# Reading a nanobody interface with a Ciona death domain protein

The target is a death domain-containing protein from Ciona, possibly a single domain of it.

Target sequence: MQEYVLIKMLRYAATKCPEDDFERICQKFKINGDDVTTIMSQEGKSFRDRLFKLFTIWRERQPVAPDVVQQKFIHAIDLVDLPRLVSQLRAITTYTKATRL

Starting nanobody, numbered sequentially like the target: QVQLVESGGGSVQAGGSLRLSCAASGRTSSNFDMAWFRQAPGKERENVAVIRWISKKTYYAESVKGRFTISRDNAKNTVYLQMNSLKPEDTAVYYCAAAAKWTFEFTLPENYDYWGQGTQVTVSS

Predicted complex (target, then binder):
Amino acid sequence: MQEYVLIKMLRYAATKCPEDDFERICQKFKINGDDVTTIMSQEGKSFRDRLFKLFTIWRERQPVAPDVVQQKFIHAIDLVDLPRLVSQLRAITTYTKATRL
Amino acid sequence: QVQLVESGGGSVQAGGSLRLSCAASGRTSSNFDMAWFRQAPGKERENVAVIRWISKKTYYAESVKGRFTISRDNAKNTVYLQMNSLKPEDTAVYYCAAAAKWTFEFTLPENYDYWGQGTQVTVSS
């Protein structure tokens, strides 16, 4: 399922993105500052869980087919300058199983 | 409400060092972007340094880069500004500020919700 693969990509990326890159992630994904304030202030949630929620909010704003969203997500990660993560995400799209989440 | 209290200001000769402290107290959301601003007589308030609460990155005005260091001790709810190689141009009232809302425009004073009373720094030649 293309949507299932996309959700795996979002979660994998949320696990791998460094905290140091948070500002650039928000910039390149054009994440709303109000959403950042609301989601990142949540008690009892890890950085990775909260970043996954932000990526999910971004996903919901993409009114295109899941395979197009996959490519837009990879492109946005590339703009953050995380080339190893870009390679890993591309591997997920060609291999139906995300074995290292 | 968050209350911010600056300390550590004073007079120093050019080339000297000072360390400002900003103690935070109160019962609001636990995490804030913290910044130092300064205002010289007849000038607009300007950003000096910022420490971001999520990324923990630091940002500096070009005029102080390499000389000033912002740091944070979360256990003490205190933010510091270490000022080295001070110049007469650094003479100003220094203000600590805190922002409860995350924004990309974190150098703009209008995006800061809480302010200290200010502490005078005077650098004589």
């Amino acid at each position: 399922m293309q949507e299932y693969v996309l959700i795996k990509m979002l979660r994998y990326a949320a696990t791998k993105c460094p905290e140091d890159d948070f500002e650039r992630i928000c910039q390149k994904f054009k994440i709303n500052g109000d959403d950042v304030t609301t989601i990142m202030s949540q008690e009892g949630k890890s950085f990775r869980d909260r970043l996954f929620k932000l990526f999910t909010i971004w996903r919901e704003r993409q009114p295109v087919a899941p395979d197009v969203v996959q490519q837009k997500f990879i492109h946005a990660i590339d703009l953050v300058d995380l080339p190893r993560l870009v390679s890993q995400l591309r591997a997920i799209t060609t291999y139906t199983k995300a074995t290292r989440l | 409400q968050v209350q911010l209290v600056e300390s550590g200001g004073g007079s120093v000769q050019a080339g000297g060092s000072l360390r400002l402290s900003c103690a935070a107290s109160g019962r609001t959301s636990s995490n804030f972007d913290m910044a130092w601003f300064r205002q010289a007589p007849g000038k607009e308030r300007e950003n000096v340094a910022v420490i971001r609460w999520i990324s923990k990155k630091t940002y500096y005005a070009e005029s102080v880069k390499g000389r000033f260091t912002i740091s944070r001790d979360n256990a003490k709810n205190t933010v510091y500004l270490q000022m080295n190689s001070l110049k007469p141009e650094d003479t100003a009232v220094y203000y600590c500020a805190a922002a409860a809302k995350w924004t990309f425009e974190f150098t703009l004073p209008e995006n800061y919700d809480y302010w200290g009373q200010g502490t005078q720094v005077t650098v004589s030649s």

All structures and outcomes here are computed predictions of the binding interface, not measurements.

## 1. Four positions in CDR2

In the starting nanobody, our baseline, R52 forms a salt bridge with target E23, and S55 hydrogen-bonds to the same glutamate. I54 rests against target F22, M40 and F47, while K56 pairs with target E19. What should we expect from R52→N/I54→L/S55→P/K56→R?

The mutant is predicted to be severely damaging, and no reliable binding arrangement emerges. Losing both a positive charge and a hydroxyl beside target E23 is a plausible cause, though four simultaneous edits prevent a firm assignment.

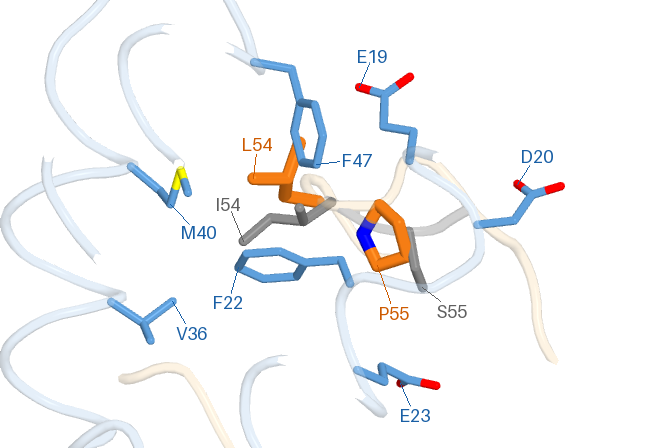
I54→L and S55→P near target F22, E23 and M40, with old side chains gray, new ones orange and target residues blue. Each close-up shows one of several predicted models, with close polar atoms joined by dashes; some don't hold up in repeat predictions, and the text doesn't count them.

## 2. CDR2 together with CDR3

Binder K57 hydrogen-bonds to the backbone of target D20. In CDR3, W102 lies against target F22, C26, G33 and V36, and its backbone bonds to target T37. Can these contacts, and those of I54 and S55, accommodate I54→D/S55→T/K57→H/W102→Y?

Predicted affinity is far lower. The complex is too uncertain to read, but aspartate at binder position 54 would bring charge into a hydrophobic patch, which may contribute.

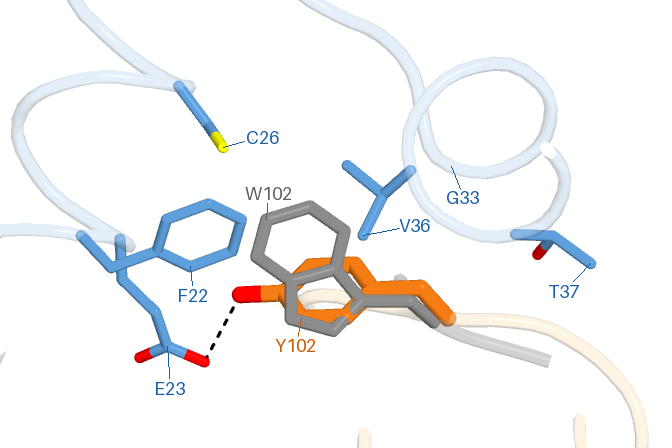
W102→Y beside target F22, C26, V36 and T37.

## 3. A proline and an acid

Binder Y59 only grazes target E23, whereas F104 leans on target C26 and Q27. What if they change along with the hydrophobic contact at 54 and the hydrogen bond at 55, in I54→P/S55→D/Y59→M/F104→L?

The set is predicted to be tolerated, with no clear gain, so the baseline stays. P54 keeps target F22 and M40 but loses F47. D55 touches target F22 and sits close to the like charge of E23. L104 meets target E23 and Q27, and M59 has no lasting partner. New contacts from binder W53 to target T37 and S41, and from binder W102 to target E23, may offset the losses.

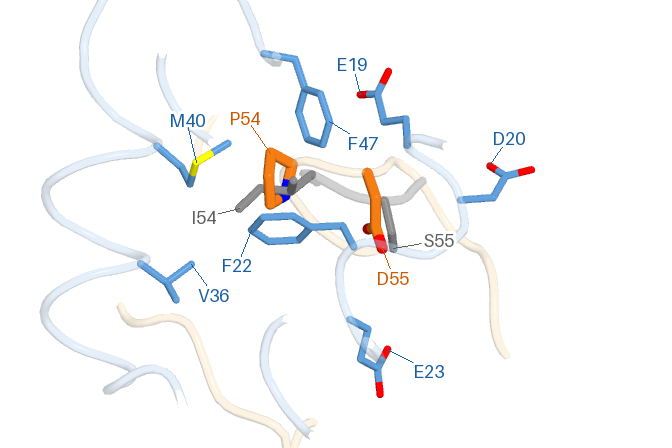
S55→D and I54→P near target F22, E23, M40 and F47.

## 4. The ring at 102

Binder W102 spreads its two rings across target F22, C26, G33 and V36. Is one ring enough, in W102→Y alone?

This edit is predicted to destabilize the complex greatly, leaving no dependable pose. In this baseline, tyrosine may cover too little of the patch.

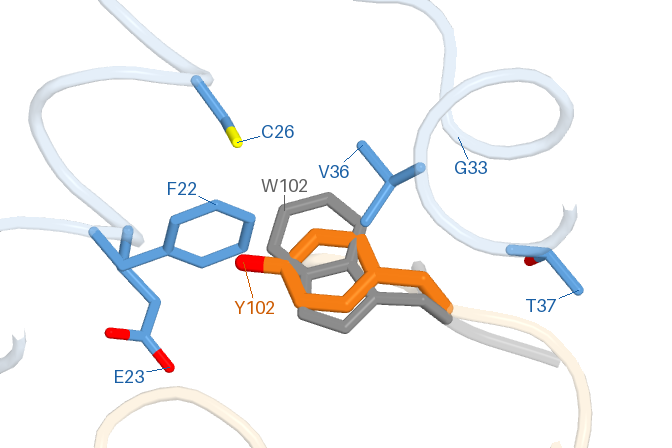
W102→Y with target F22, C26, G33 and V36.

## 5. Lysine or arginine

Binder K56 makes a salt bridge with target E19. Does the form of the positive charge matter, as in K56→R?

Predicted affinity is about the same, and the baseline is unchanged. Arginine makes the same bridge, suggesting that either base can serve.

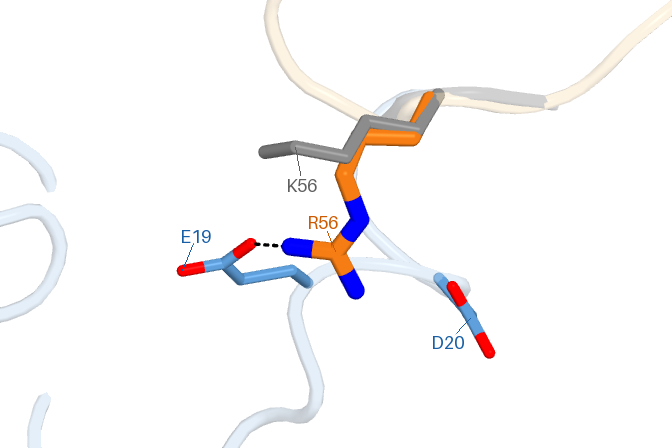
K56→R beside target E19 and D20.

## 6. Edits in all three loops

Binder N31 in CDR1 has no regular target contact, and W53 touches target M40. What happens when they join the two edits just tested, giving N31→L/W53→L/K56→R/W102→Y?

The mutant plainly outperforms the baseline in silico, and all four edits are carried forward. R56 now bridges both target E19 and D20. Y102 keeps target F22, V36 and the backbone bond to T37. Neither leucine holds a steady contact, but binder F32 gains target T37 and M40, and binder S29 hydrogen-bonds to target E43.

Removing the bulky W53 may let CDR1 settle closer, though no edit can be credited alone. The tyrosine that was so costly by itself is accommodated in this company.

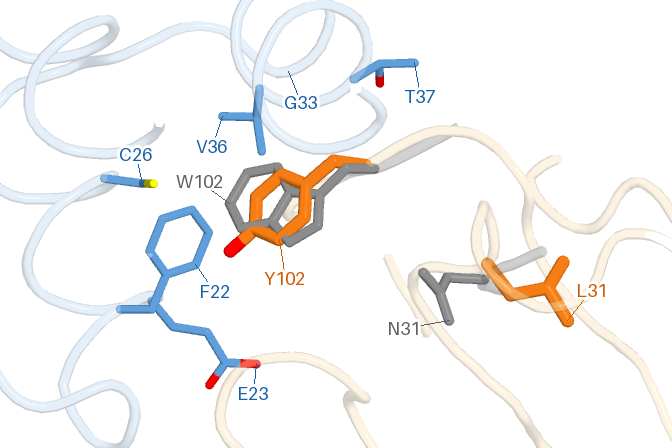
W102→Y and N31→L, with target F22, C26, V36 and T37.

## 7. A charge outside the contact surface

Binder T107 makes no consistent contact with the target. Can a longer, positive side chain find one, in T107→R?

The edit is predicted to be neutral and is not kept. R107 finds no partner either, which probably explains the result. Elsewhere, binder K57 now lies near the like charge of target R24.

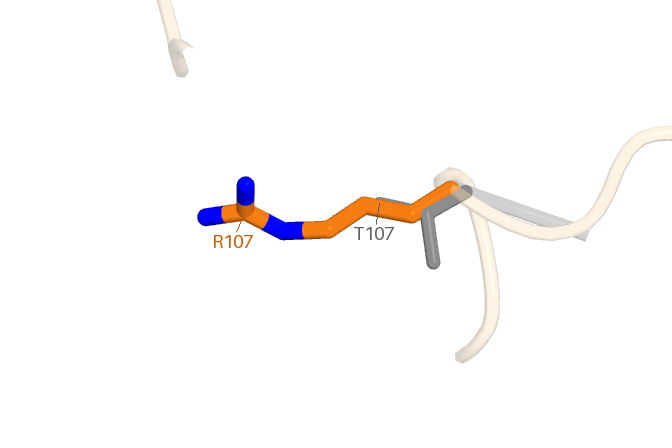
T107→R, with no target residue near enough to be drawn.

## 8. Smaller side chains

In the current baseline, I54 touches target F22 and M40, and S55 touches target D20 while bonding to E23. F104 meets target C26 and Q27, and E105 has no stable partner. How does I54→V/S55→A/F104→G/E105→S fare?

It is predicted to impair binding severely, and the nanobody cannot be placed with confidence. Reduced hydrophobic contact, a missing hydroxyl and a more flexible CDR3 could each contribute.

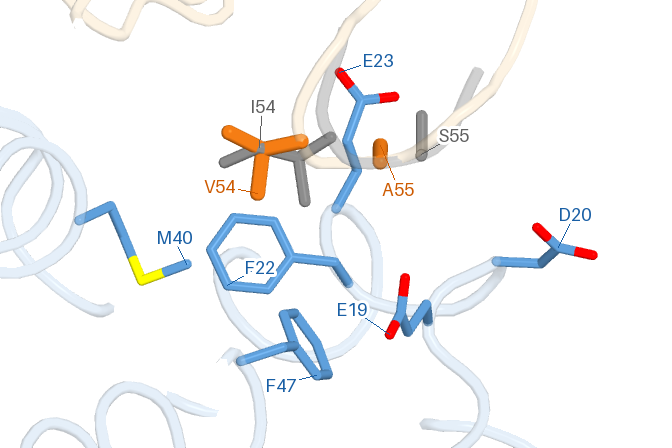
I54→V and S55→A near target D20, F22, E23 and M40.

## 9. A salt bridge and three CDR3 positions

Binder R52 pairs with target E23, and K101 brushes target T37. Y102 covers target F22 and V36, with F104 nearby on target C26 and Q27. What follows from R52→K/K101→Y/Y102→F/F104→N?

The mutant underperforms badly in silico, with no credible pose. Lysine may not reproduce arginine's geometry at target E23, but the CDR3 edits could equally be responsible.

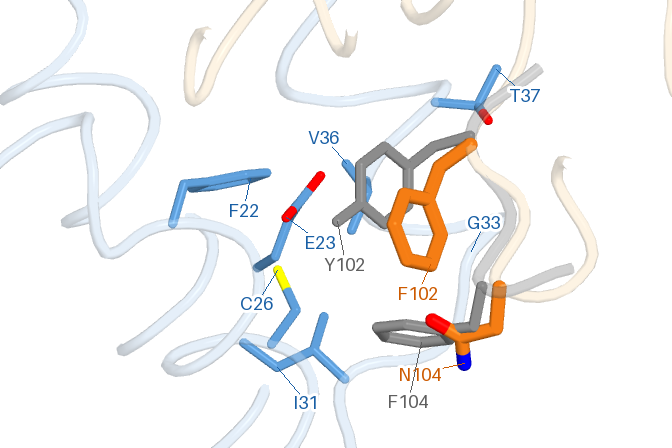
Y102→F and F104→N laid onto the baseline pose, near target F22, C26 and V36.

## 10. Position 104 alone

Suppose we take just one of those edits. What does F104→N do, replacing the ring that rests on target C26 and Q27 with a small amide?

It is predicted to be highly advantageous and becomes the baseline. N104 has no steady target contact, while binder Y102 gains target C26. Perhaps the phenylalanine kept the tyrosine from seating fully, although one added contact hardly explains so large a gain. An edit from a poorly scoring group can evidently be valuable alone.

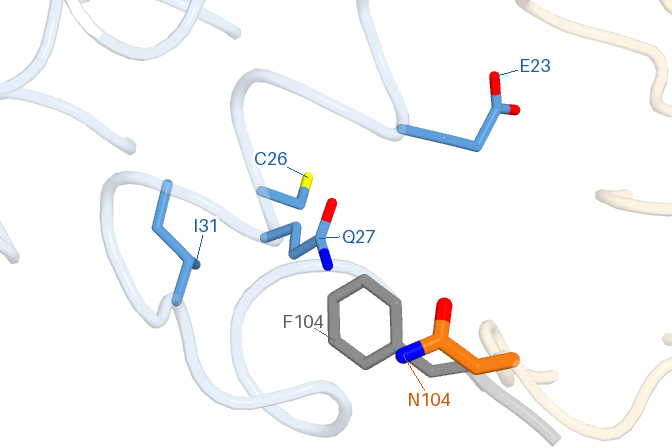
F104→N near target E23, C26, Q27 and I31.

## 11. A branched side chain at 102

Binder Y102 now touches target F22, C26 and V36, with its backbone bonded to target T37. Is hydrophobic character sufficient, as in Y102→V?

Predicted affinity is much lower, and no trustworthy complex forms. Valine could in principle keep the backbone bond, so the likelier problem is a side chain too short to span the patch.

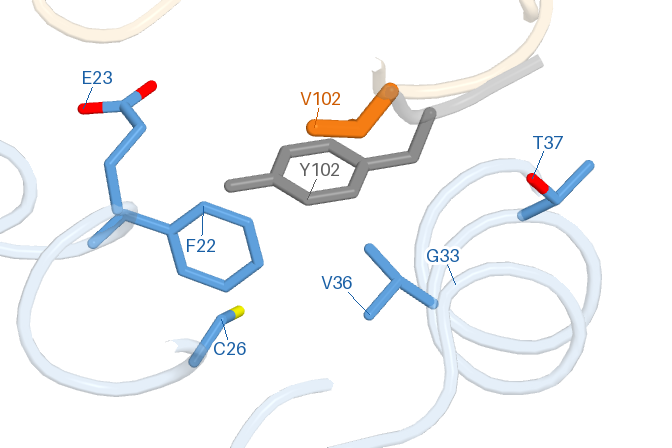
Y102→V laid onto the baseline pose, beside target F22, C26 and V36.

## 12. Redistributing hydrophobic groups

Binder R27 and S30 skim target E43 and S41, respectively. R56 bridges target E19 and D20, and Y102 fills its hydrophobic patch. What about R27→G/S30→F/R56→F/Y102→L?

The combination is predicted to be very damaging and leaves the docking unresolved. It removes both the charge at 56 and the ring at 102, either of which might account for the loss.

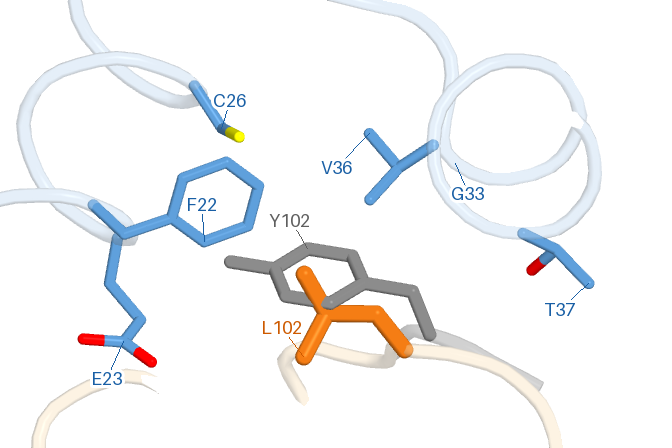
Y102→L laid onto the baseline pose, near target F22, C26 and V36.

## 13. CDR1 with positions 54 and 55

Binder I54 now reaches target F22, M40 and F47, and S55 still bonds to target E23. What if they change along with the two light CDR1 contacts, in R27→H/S30→N/I54→T/S55→A?

This mutant is predicted to destabilize the complex strongly, with no clear binding mode. Threonine puts a hydroxyl into a nonpolar site, while alanine removes one from a polar site. Both are reasonable suspects.

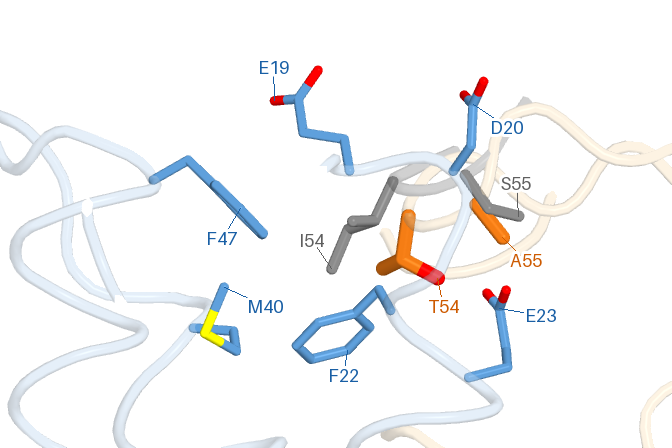
I54→T and S55→A laid onto the baseline pose, near target F22, E23, M40 and F47.

## 14. Position 27 alone

Binder R27 has only a glancing contact with target E43. How much does R27→H matter by itself?

It is predicted to be tolerated, without displacing the baseline. H27 has no persistent contact, so the arginine seems dispensable, and the preceding loss probably involves the other edits.

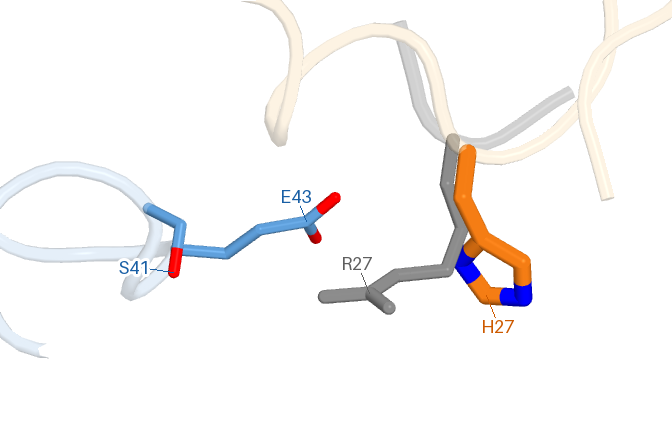
R27→H near target S41 and E43.

## 15. Polar contacts in two loops

Binder S29 hydrogen-bonds to target E43, flanked by the weakly engaged R27 and S30, while R52 bridges target E23. What comes of R27→P/S29→I/S30→R/R52→N?

The mutant falls far short in silico and yields no convincing arrangement. It removes partners of two target glutamates at once. Every mutant replacing R52 has fared poorly, though always with other edits present.

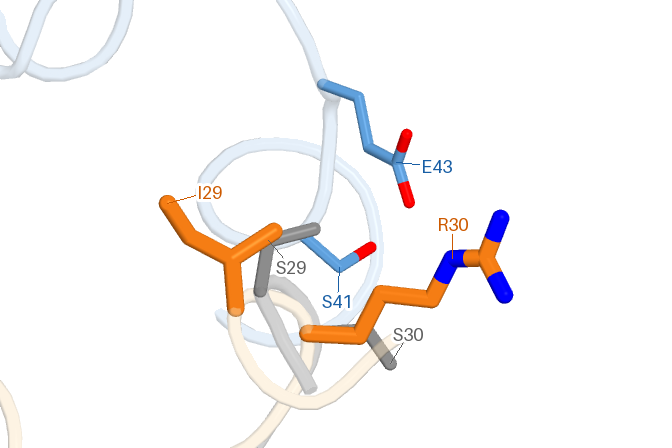
S30→R and S29→I laid onto the baseline pose, near target S41 and E43.

## 16. Two tryptophans

Binder L53 and E105 lack steady contacts, A100 just reaches target T37, and Y102 covers target F22, C26 and V36. How do the original tryptophans fare in L53→W/A100→P/Y102→W/E105→G?

Binding is predicted to be greatly impaired, and the pose is uncertain. Both tryptophans fit the starting design, so size alone is a weak explanation. Proline and glycine may instead alter the shape of CDR3.

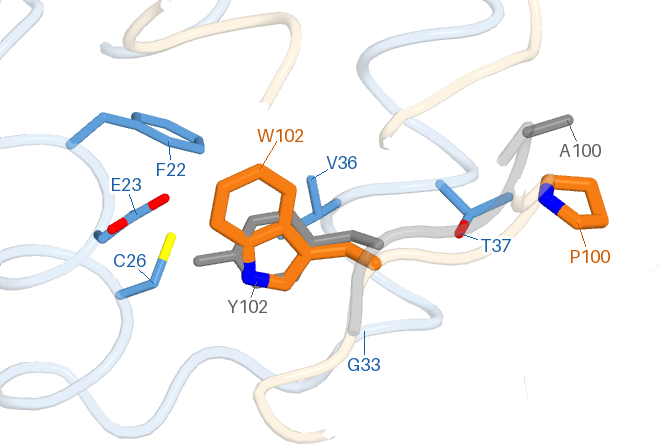
Y102→W and A100→P, with target F22, C26, V36 and T37.

## 17. CDR1 with an acid at 55

Binder S29 bonds to target E43, R27 and S30 sit at the rim, and S55 contacts target D20 and E23. What do we expect of R27→A/S29→M/S30→R/S55→D?

Predicted affinity drops sharply, and no pose is well supported. D55 would face two acids, but it was tolerated in mutant 3, so repulsion is at most a partial explanation. The CDR1 edits may matter as much.

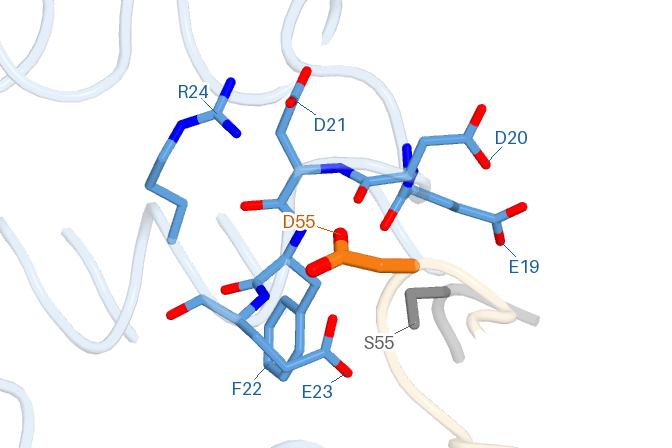
S55→D laid onto the baseline pose, near target E19, D20 and E23.

## What the predictions favor

The best design is mutant 10, carrying N31→L/W53→L/K56→R/W102→Y/F104→N. It far outperforms the start in silico, with a moderately confident predicted interface.

Its sequence: QVQLVESGGGSVQAGGSLRLSCAASGRTSSLFDMAWFRQAPGKERENVAVIRLISRKTYYAESVKGRFTISRDNAKNTVYLQMNSLKPEDTAVYYCAAAAKYTNEFTLPENYDYWGQGTQVTVSS

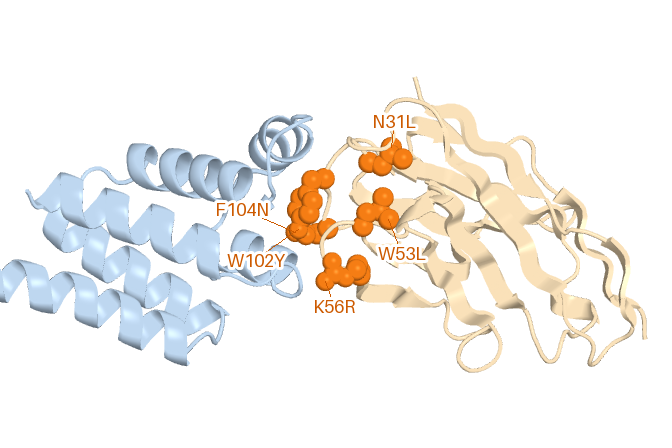
The final complex, with the target pale blue, the binder pale orange and side chains that differ from the start as orange spheres.

The predictions favor a hydrophobic center. An aromatic ring at binder position 102 covers target F22, C26 and V36, with a backbone bond to T37. Whether tyrosine suffices depends on the other edits. Nonpolar I54 meets target F22, M40 and F47, and binder F32 covers target V36, T37, M40 and S41. At position 104, small, polar asparagine is favored over phenylalanine.

Around this center, the target's acids are matched by bases and hydrogen-bond donors. Binder R52 and S55 engage target E23, R56 pairs with target E19 and D20, K57 bonds to the target D20 backbone, and S29 reaches target E43. Binder positions 27 and 107 each accept the single edit tested.

The clearest thing to avoid is a short side chain such as valine at 102. The predictions also discourage polar residues at 54, replacing R52 and stripping out several polar contacts together, although those warnings rest on combined edits.